Designing a nanobody against xanthine dehydrogenase from Verrucomicrobiota

Target sequence, possibly a single domain: MASDFISDFQEARASGQPYVVVTVVQTQGSVPRHPGAKMIVFRDGSISGTVGGGKFESLVIGEAKERLKDGQNLLKKYPLREGETESFGAICGGEVTLWFEPHKRAPVLLLVGAGHCAQAIAQLAAVCGFHVTVVDDRKEWTEACPGVHRRVTEQSPQTVIRSQHWSGEDAIVLVSRNFMIDRDALEEAIKIRDVGYLGMIGSRKKVLQVYDELKVQGVRKEQLDRVYAPIGLDIGSDTPAEIAVSVMAEILQVLRKAKGAHLKISS

Starting nanobody, numbered sequentially: QVQLQESGGGLVQPGGSLRLSCAASGSIFSFYAVGWYRQPPGKQREWVATIFTDGDTMYADSVKGRFAISRDNAKNTVYLQMNDLKPEDTAVYYCNAFSVLRESWGQGTQVTVSS

This is the structural model for those sequences.
């Protein structure tokens, strides 16, 4: 029992998907499972483990999905009697109390590129609590990135971008050595509705050139309006470290929906 | 972490077919994109095909029209159907389960196409 749940829980954490752990905490009368039974529920309604099956389990899965939406724990009792509005069919004469515990992953920052600016950004992003993944086909450059949680050298940026369910807490940062790499990654990334931040390095001239090329390929202006390019806040940054401060400040400002104004007051 | 095991490799004549399987342990395999990679003798590992969690697929140009990737989430298995095999398809084939947070590799299965 415990080894089955522990393995399932470790895999759920590793998947990067949001999930709810549902625990049977108290029972009364005839019930399908004893206290301590656990089930993991994912956003798509798939499960690992069980709390008793049947109509009861279907209602529990529905409740778990609501807890994923609001992120709140819940303690809820379910009567298992025929004819009651919360009865679950063939299971009779009991009552089950469940604890719903939603879990989220850390926010992800994807770096496309592993050059000097990317390395500085990775370090600050890790300090800010992001799970940092860097994509660059030059292995030695990805190995030089400090604080990086994952280094991807054998997959294209487009494949990595498509392989993740993105959230409004996540960021995609295009800072590669070659604007063609960033342009191709951007074409894929603008299709993602839910990512919280999408930015691209480059001079105004290079950014406009990339935008023109994408428009020729059928990308609409509205899809590009969400892109932060040239990346970063205008703070007079010069060095890779200063650029990283500019970039991370913009990312946090955007994700937190902050104004970015001075906090100083007038005398 | 997901544990992966490839099978279905072997010796085949040019023009022949093989079906590779990638079986995974764990109940959450359906949340990973799965790719097939190959390492020809004396060369670097190269991408072959990917199937995403929504069922969309991508293929390297060298295998388009000859290879087909598919998944059966109920069996925690991904398949690579390889048709019209050529000597240059000779390699150790690896499956890879990945997300932006995690990546797992199998141990590989040998495919040899010999005239």
């Amino acid at each position: 029992m415990a080894s089955d749940f522990i393995s399932d829980f470790q895999e759920a954490r590793a998947s990067g998907q949001p999930y709810v752990v549902v625990t049977v905490v108290q029972t009364q009368g005839s019930v399908p499972r004893h206290p301590g039974a656990k089930m993991i529920v994912f956003r798509d309604g798939s499960i690992s483990g069980t709390v008793g099956g049947g109509k009861f389990e279907s209602l529990v899965i529905g409740e778990a999905k609501e807890r994923l939406k609001d992120g709140q724990n819940l303690l809820k009792k379910y009567p298992l009697r025929e004819g009651e509005t919360e009865s679950f069919g063939a299971i009779c004469g009991g009552e089950v109390t469940l604890w719903f515990e939603p879990h989220k992953r850390a926010p992800v920052l994807l770096l496309v590129g592993a050059g000097h600016c990317a390395q500085a950004i990775a370090q600050l992003a890790a300090v800010c609590g992001f799970h940092v993944t860097v994509v660059d086909d030059r292995k030695e450059w990805t190995e030089a990135c400090p604080g990086v949680h994952r280094r991807v050298t054998e997959q294209s940026p487009q494949t990595v971008i498509r392989s993740q369910h993105w959230s409004g807490e996540d960021a995609i940062v295009l800072v590669s050595r070659n604007f063609m790499i960033d342009r191709d990654a951007l074409e894929e990334a603008i299709k993602i509705r839910d990512v919280g931040y999408l930015g691209m390095i480059g001079s105004r001239k290079k950014v406009l050139q990339v935008y023109d090329e994408l428009k020729v390929q059928g990308v609409r202006k509205e899809q590009l309006d969400r892109v932060y390019a040239p990346i970063g806040l205008d703070i007079g940054s010069d060095t890779p470290a200063e650029i990283a401060v500019s970039v991370m400040a913009e990312i946090l400002q955007v994700l937190r929906k902050a104004k970015g104004a001075h906090l100083k007051i007038s005398s | 972490q997901v544990q992966l095991q490839e099978s279905g490799g072997g010796l085949v004549q040019p023009g022949g077919s093989l079906r590779l399987s990638c079986a995974a342990s764990g109940s959450i395999f359906s949340f990973y994109a799965v790719g097939w990679y190959r390492q020809p003798p004396g060369k670097q590992r190269e991408w072959v095909a990917t199937i995403f969690t929504d069922g969309d697929t991508m293929y390297a140009d060298s295998v388009k029209g000859r290879f087909a990737i598919s998944r059966d989430n109920a069996k925690n298995t991904v398949y690579l159907q390889m048709n019209d095999l050529k000597p240059e398809d000779t390699a150790v084939y690896y499956c890879n389960a990945f997300s932006v947070l995690r990546e797992s590799w199998g141990q590989g299965t040998q495919v040899t196409v010999s005239s």

All structures and outcomes are computed rather than measured, with each effect drawn from a comparison of predicted interfaces.

1. Does the p.Thr50Asn variant lose predicted affinity for the target? Result: Yes, predicted affinity is lost, and the starting design remains the current lead. In CDR2, the binder's Thr50 only grazes target Thr159, whereas Asn50 hydrogen-bonds to it. Binder Val100 also loses contact with target Val108, but the contacts do not clearly explain the decline.

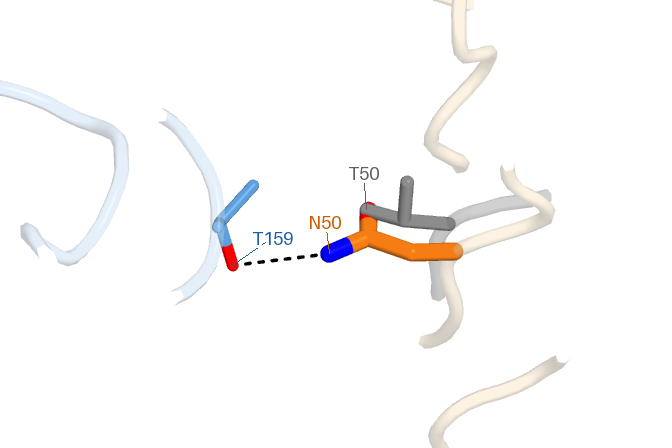
The p.Thr50Asn edit beside target Thr159, with the old side chain gray, the new one orange and target residues blue. Each close-up shows one of several predicted models, with close polar atoms joined by dashes; the text goes by what most predictions agree on, which may be fewer bonds.

2. Is p.Phe31Glu with p.Tyr32Phe deleterious to modelled binding? Result: No; the pair is predicted to be advantageous and becomes the current lead. In CDR1, binder position 31 trades packing against target Gln17, Phe42 and Asp44 for a salt bridge to target Arg43, while position 32 lets go of target Ser15. The pose also shifts, and neither edit can be credited alone.

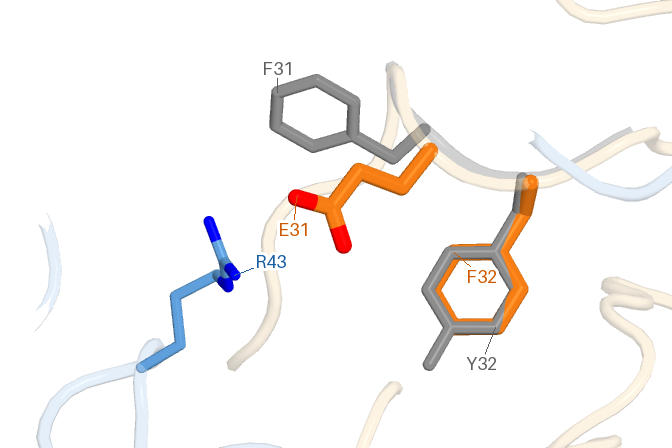
The p.Phe31Glu and p.Tyr32Phe edits with target Arg43, the old binder overlaid on the new pose.

3. Where does the variant with p.Phe98Leu and p.Glu103Tyr stand in predicted binding? Result: Far behind the current lead. In CDR3, the binder's Phe98 rests against target Val152, Gln155, Val160 and Ser163, and its Glu103 bonds to target Arg150 and Gln155. The variant cannot be placed reliably, perhaps because a ring and a salt bridge disappear together.

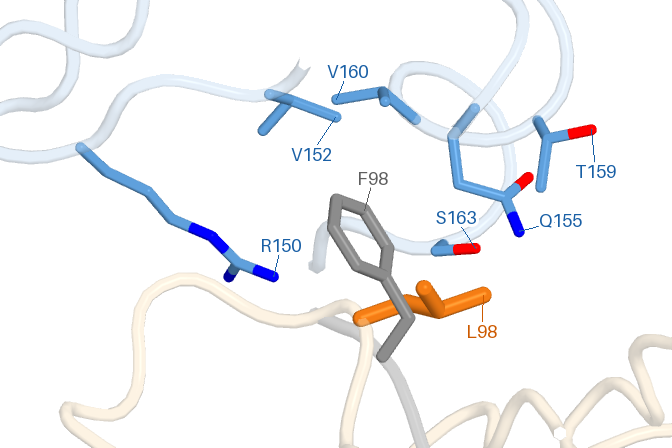
The p.Phe98Leu edit among target Val152, Gln155, Val160 and Ser163.

4. What do p.Ser99Asn, p.Leu101Ile and p.Arg102Tyr do to predicted affinity? Result: They raise it, and all three join the current lead. Binder position 99 keeps its backbone hydrogen bond to target Arg150, position 101 retains target Gly16 and Val108 but leaves Arg105 and His131, and position 102 moves from target Gln17 to Ser15. The shifted pose brings binder Val100 against target Val108 and Leu110, hydrophobic packing that may contribute to the gain.

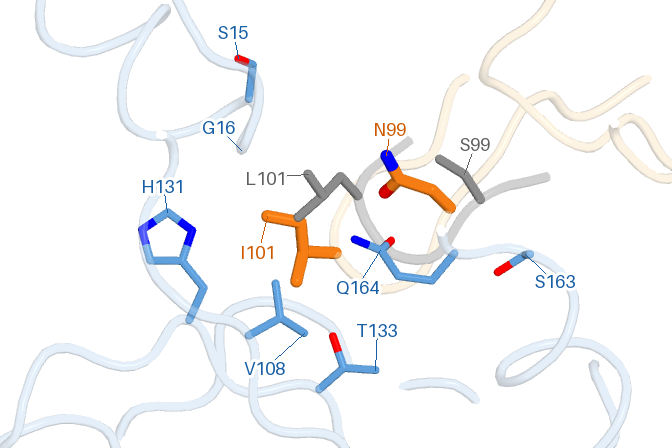
The p.Leu101Ile and p.Ser99Asn edits, with target residues including Ser15, Gly16, Val108 and His131.

5. Does the p.Phe52Asp variant lose predicted affinity? Result: Yes, a great deal. The binder's Phe52, in CDR2, lies against target Thr159 and Arg162. Its replacement forms a salt bridge with that arginine, but binder Asp56 loses its own. The edit seems to sacrifice ring packing merely to relocate a charge pair.

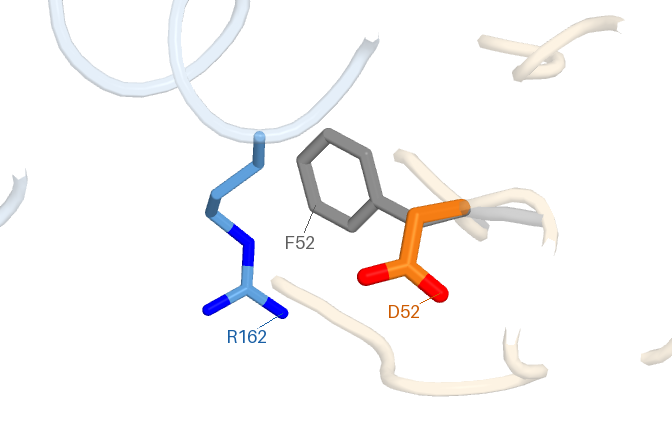
The p.Phe52Asp edit beside target Arg162, the old binder overlaid on the new pose.

6. Is p.Phe52Pro with p.Asn96His deleterious to modelled binding? Result: Yes, it is predicted to be severely deleterious. Binder Pro52 still touches target Arg162 but leaves Thr159. In CDR3, binder His96 lacks the asparagine's hydrogen bond to target Gln155, and binder Tyr37 loses its bond to that residue too. Either edit could be responsible.

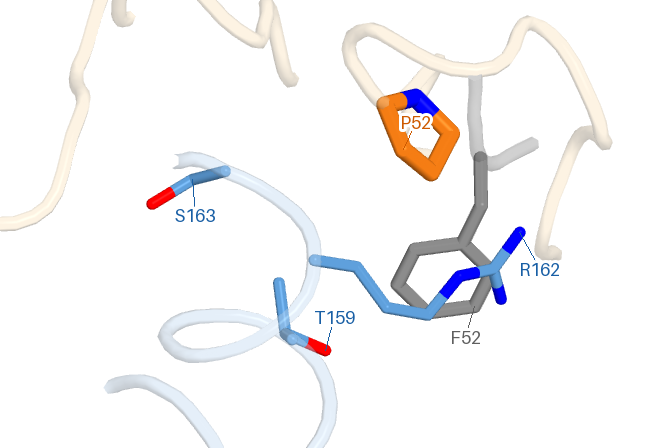
The p.Phe52Pro edit with target Thr159, Arg162 and Ser163.

7. Where does the variant with p.Ile28Leu and p.Phe32Tyr stand in predicted binding? Result: About level with the current lead, which is kept. In CDR1, binder Leu28 adds target Phe42 and Asp44 to the existing Gln17 contact, and binder Tyr32 hydrogen-bonds to the backbone of target Ser15. These additions bring no clear benefit, possibly offset by binder Val100 parting from target Leu110.

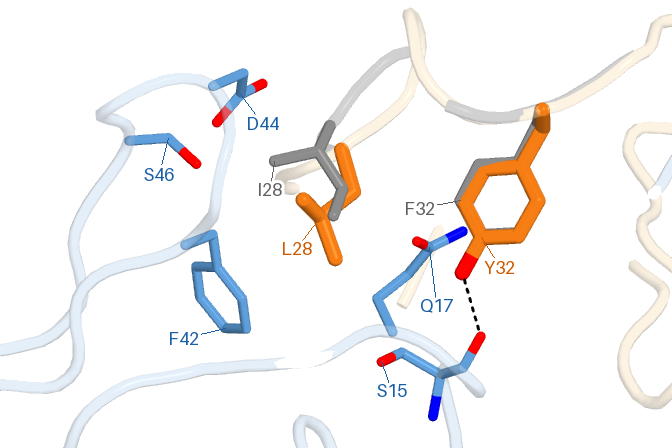
The p.Ile28Leu and p.Phe32Tyr edits near target Ser15, Gln17, Phe42 and Asp44, with the old binder overlaid.

8. What do p.Asn99Ser, p.Ile101Glu and p.Tyr102Glu do to predicted affinity? Result: They lower it sharply. In the current lead, these binder positions meet target Arg150, Gly16 with Val108, and Ser15, respectively; the variant has no dependable pose. Replacing two packing side chains with acids is a plausible cause, though the edits are not separated.

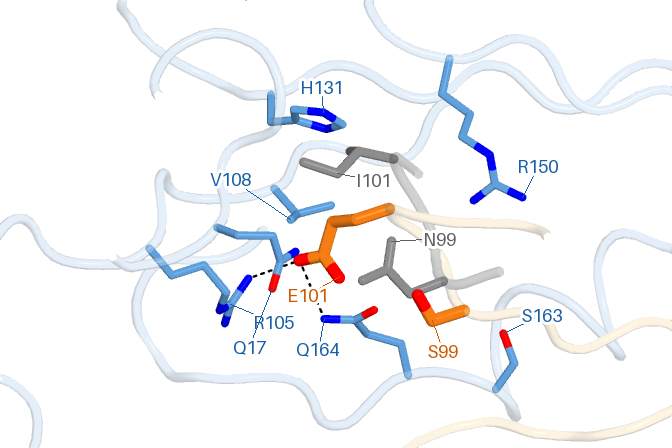
The p.Ile101Glu and p.Asn99Ser edits, with target residues including Arg105, Val108, His131 and Arg150.

9. Does the variant with p.Phe52Tyr and p.Glu103Leu lose predicted affinity? Result: Yes, predicted affinity is lost. Binder Tyr52 keeps target Arg162 and exchanges Thr159 for Ser163. Binder Leu103 cannot form the glutamate's salt bridge and only brushes target Arg150, while binder Asn96 loses its hydrogen bond to target Gln155. These polar losses may explain the decline.

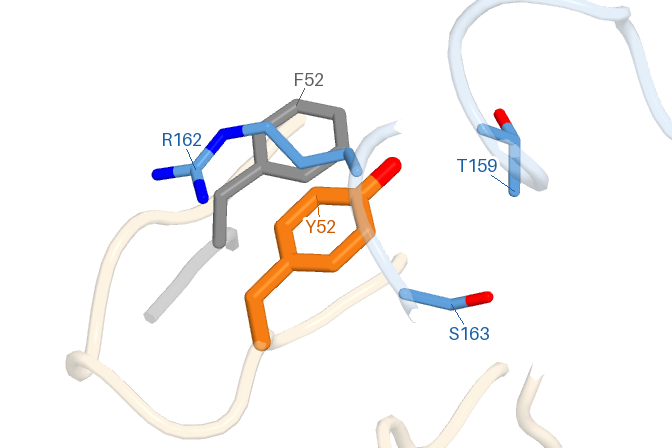
The p.Phe52Tyr edit with target Thr159, Arg162 and Ser163.

10. Is the combination of p.Phe52Leu, p.Phe98Tyr and p.Tyr102Phe deleterious to modelled binding? Result: Yes, strongly so in the prediction. The binder's Phe52 and Phe98 normally cover the target helix bearing Thr159, Arg162 and Ser163, and its Tyr102 meets target Ser15. Although each edit looks conservative, no trustworthy pose emerges, so contacts cannot identify the cause.

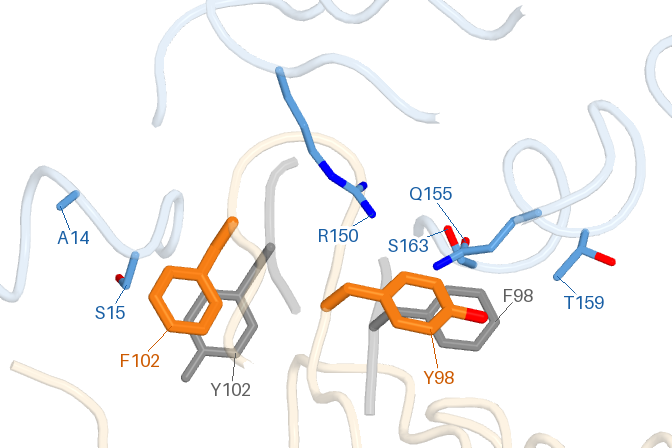
The p.Phe98Tyr and p.Tyr102Phe edits, with target residues including Ser15, Gln155, Thr159 and Ser163.

11. Where does the variant with p.Ile28Asn and p.Tyr102Glu stand in predicted binding? Result: Behind the current lead. Binder position 28 leaves target Gln17 and scarcely reaches Arg43. Binder Glu102 swaps packing at target Ser15 for a hydrogen bond to Gln17 and a salt bridge to Arg43, while binder Ile101 loses target Gly16. The new polar contacts apparently fail to repay the lost packing.

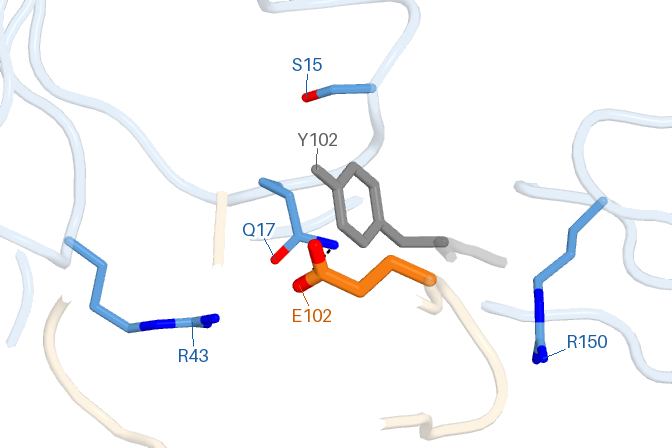
The p.Tyr102Glu edit with target Ser15, Gln17, Arg43 and Arg150.

12. What do p.Ile28Leu, p.Asn99Ser and p.Tyr102Arg do to predicted affinity? Result: They lower it greatly. Binder Leu28 adds target Phe42, binder positions 99 and 102 keep target Arg150 and Ser15, and binder Val100 loses target Leu110. These modest changes do not explain the size of the drop. Since p.Ile28Leu is tolerated in variant 7, suspicion falls on the two CDR3 reversions.

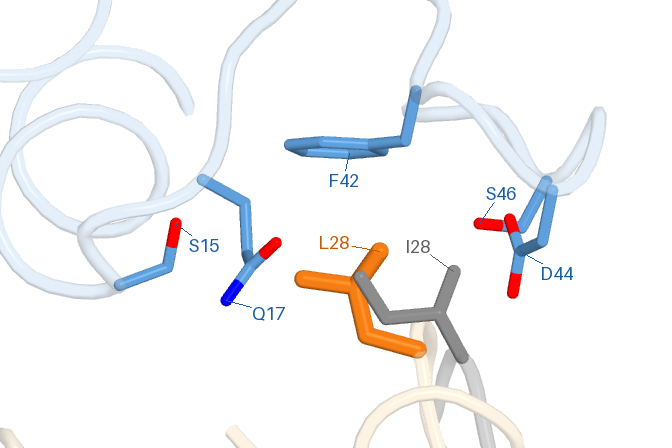
The p.Ile28Leu edit near target Gln17, Phe42 and Asp44, with the old binder overlaid.

13. Does the variant with p.Ser27Tyr, p.Phe98Met and p.Glu103His lose predicted affinity? Result: Yes, predicted affinity falls. The binder's Ser27 hardly reaches target Asp44, whereas Tyr27 lies against target Phe42, Ile47 and Ser48, hydrogen-bonding to the last. Binder Met98 exchanges target Thr159 for Val160, and binder His103 touches target Arg150 without a salt bridge. Losing that bridge or the phenylalanine ring may outweigh the added CDR1 contacts.

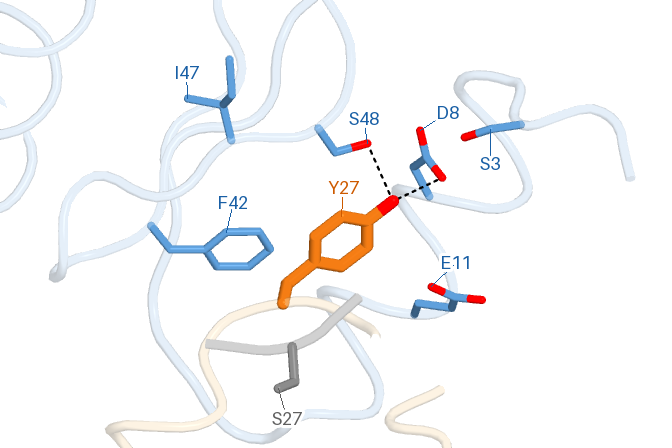
The p.Ser27Tyr edit near target Phe42, Ile47 and Ser48, with the old binder overlaid.

14. Is p.Val100Met deleterious to modelled binding? Result: Yes, it is predicted to be highly deleterious. The binder's Val100 sits among target Val108, Leu110, Thr133, Val160, Gln164 and Trp166, with backbone hydrogen bonds to target Thr133, Arg150 and Gln164. Methionine keeps every partner, so the contacts alone offer no explanation. This largely hydrophobic pocket may fit a short, branched side chain better than a long, flexible one.

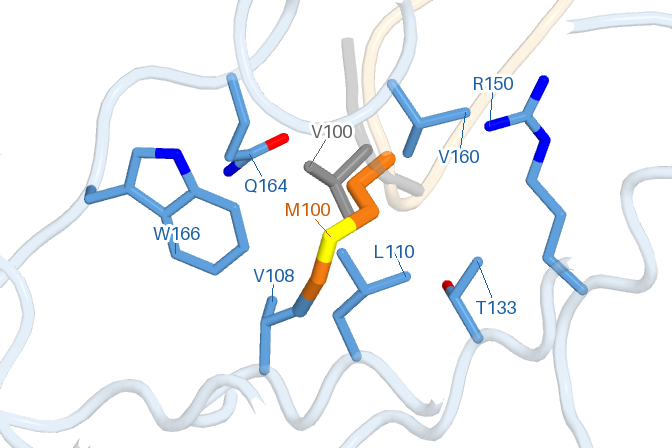
The p.Val100Met edit among target Val108, Leu110, Thr133, Arg150, Val160, Gln164 and Trp166.

15. Where does the p.Glu31Leu variant stand in predicted binding? Result: Ahead of the current lead, which it replaces. Binder position 31 gives up its salt bridge to target Arg43 and nestles against target Gln17, Phe42 and Asp44, as the original phenylalanine does. Binder Ile28 gains target Glu11, and binder Phe52 gains target Ser163. Covering this patch with leucine may be worth more than the charge pair.

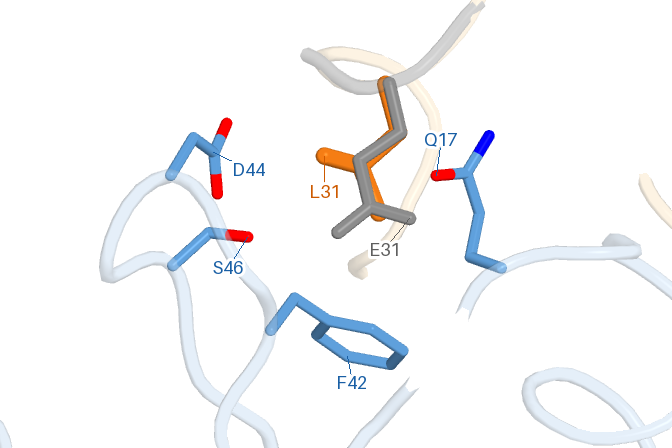
The p.Glu31Leu edit near target Gln17, Phe42, Asp44 and Ser46, with the old binder overlaid.

The best design overall is variant 15, which carries p.Phe31Leu, p.Tyr32Phe, p.Ser99Asn, p.Leu101Ile and p.Arg102Tyr relative to the start. It is predicted to bind far better than the starting nanobody, and its interface is modelled with confidence.

Final sequence: QVQLQESGGGLVQPGGSLRLSCAASGSIFSLFAVGWYRQPPGKQREWVATIFTDGDTMYADSVKGRFAISRDNAKNTVYLQMNDLKPEDTAVYYCNAFNVIYESWGQGTQVTVSS

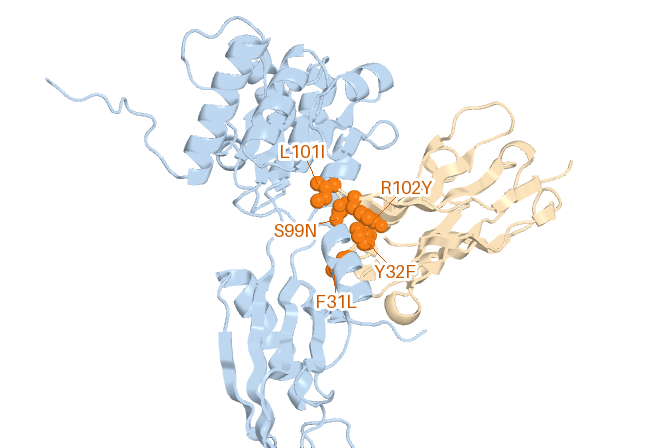
The final complex, with the target pale blue, the binder pale orange and side chains that differ from the start as orange spheres.

Against this target, the predictions favor a CDR3 anchored by a compact valine at binder position 100, filling the pocket around target Val108, Val160 and Trp166. Beside it they favor the binder's Asn99, Ile101 and Tyr102, supported as a set. In CDR1, they prefer leucine to glutamate at position 31, against target Phe42.

They also favor keeping the binder's Phe52 and Phe98 rings against the target helix at Thr159 to Ser163, its acidic Glu103 paired with target Arg150, and its Asn96 hydrogen-bonded to target Gln155. Of these, only position 52 is tested alone. The predictions argue against methionine at binder position 100, aspartate at 52, and combinations that remove the acid at 103 or put acids at 101 and 102. A new salt bridge or hydrogen bond is not enough by itself to improve modelled binding, particularly when it costs existing packing.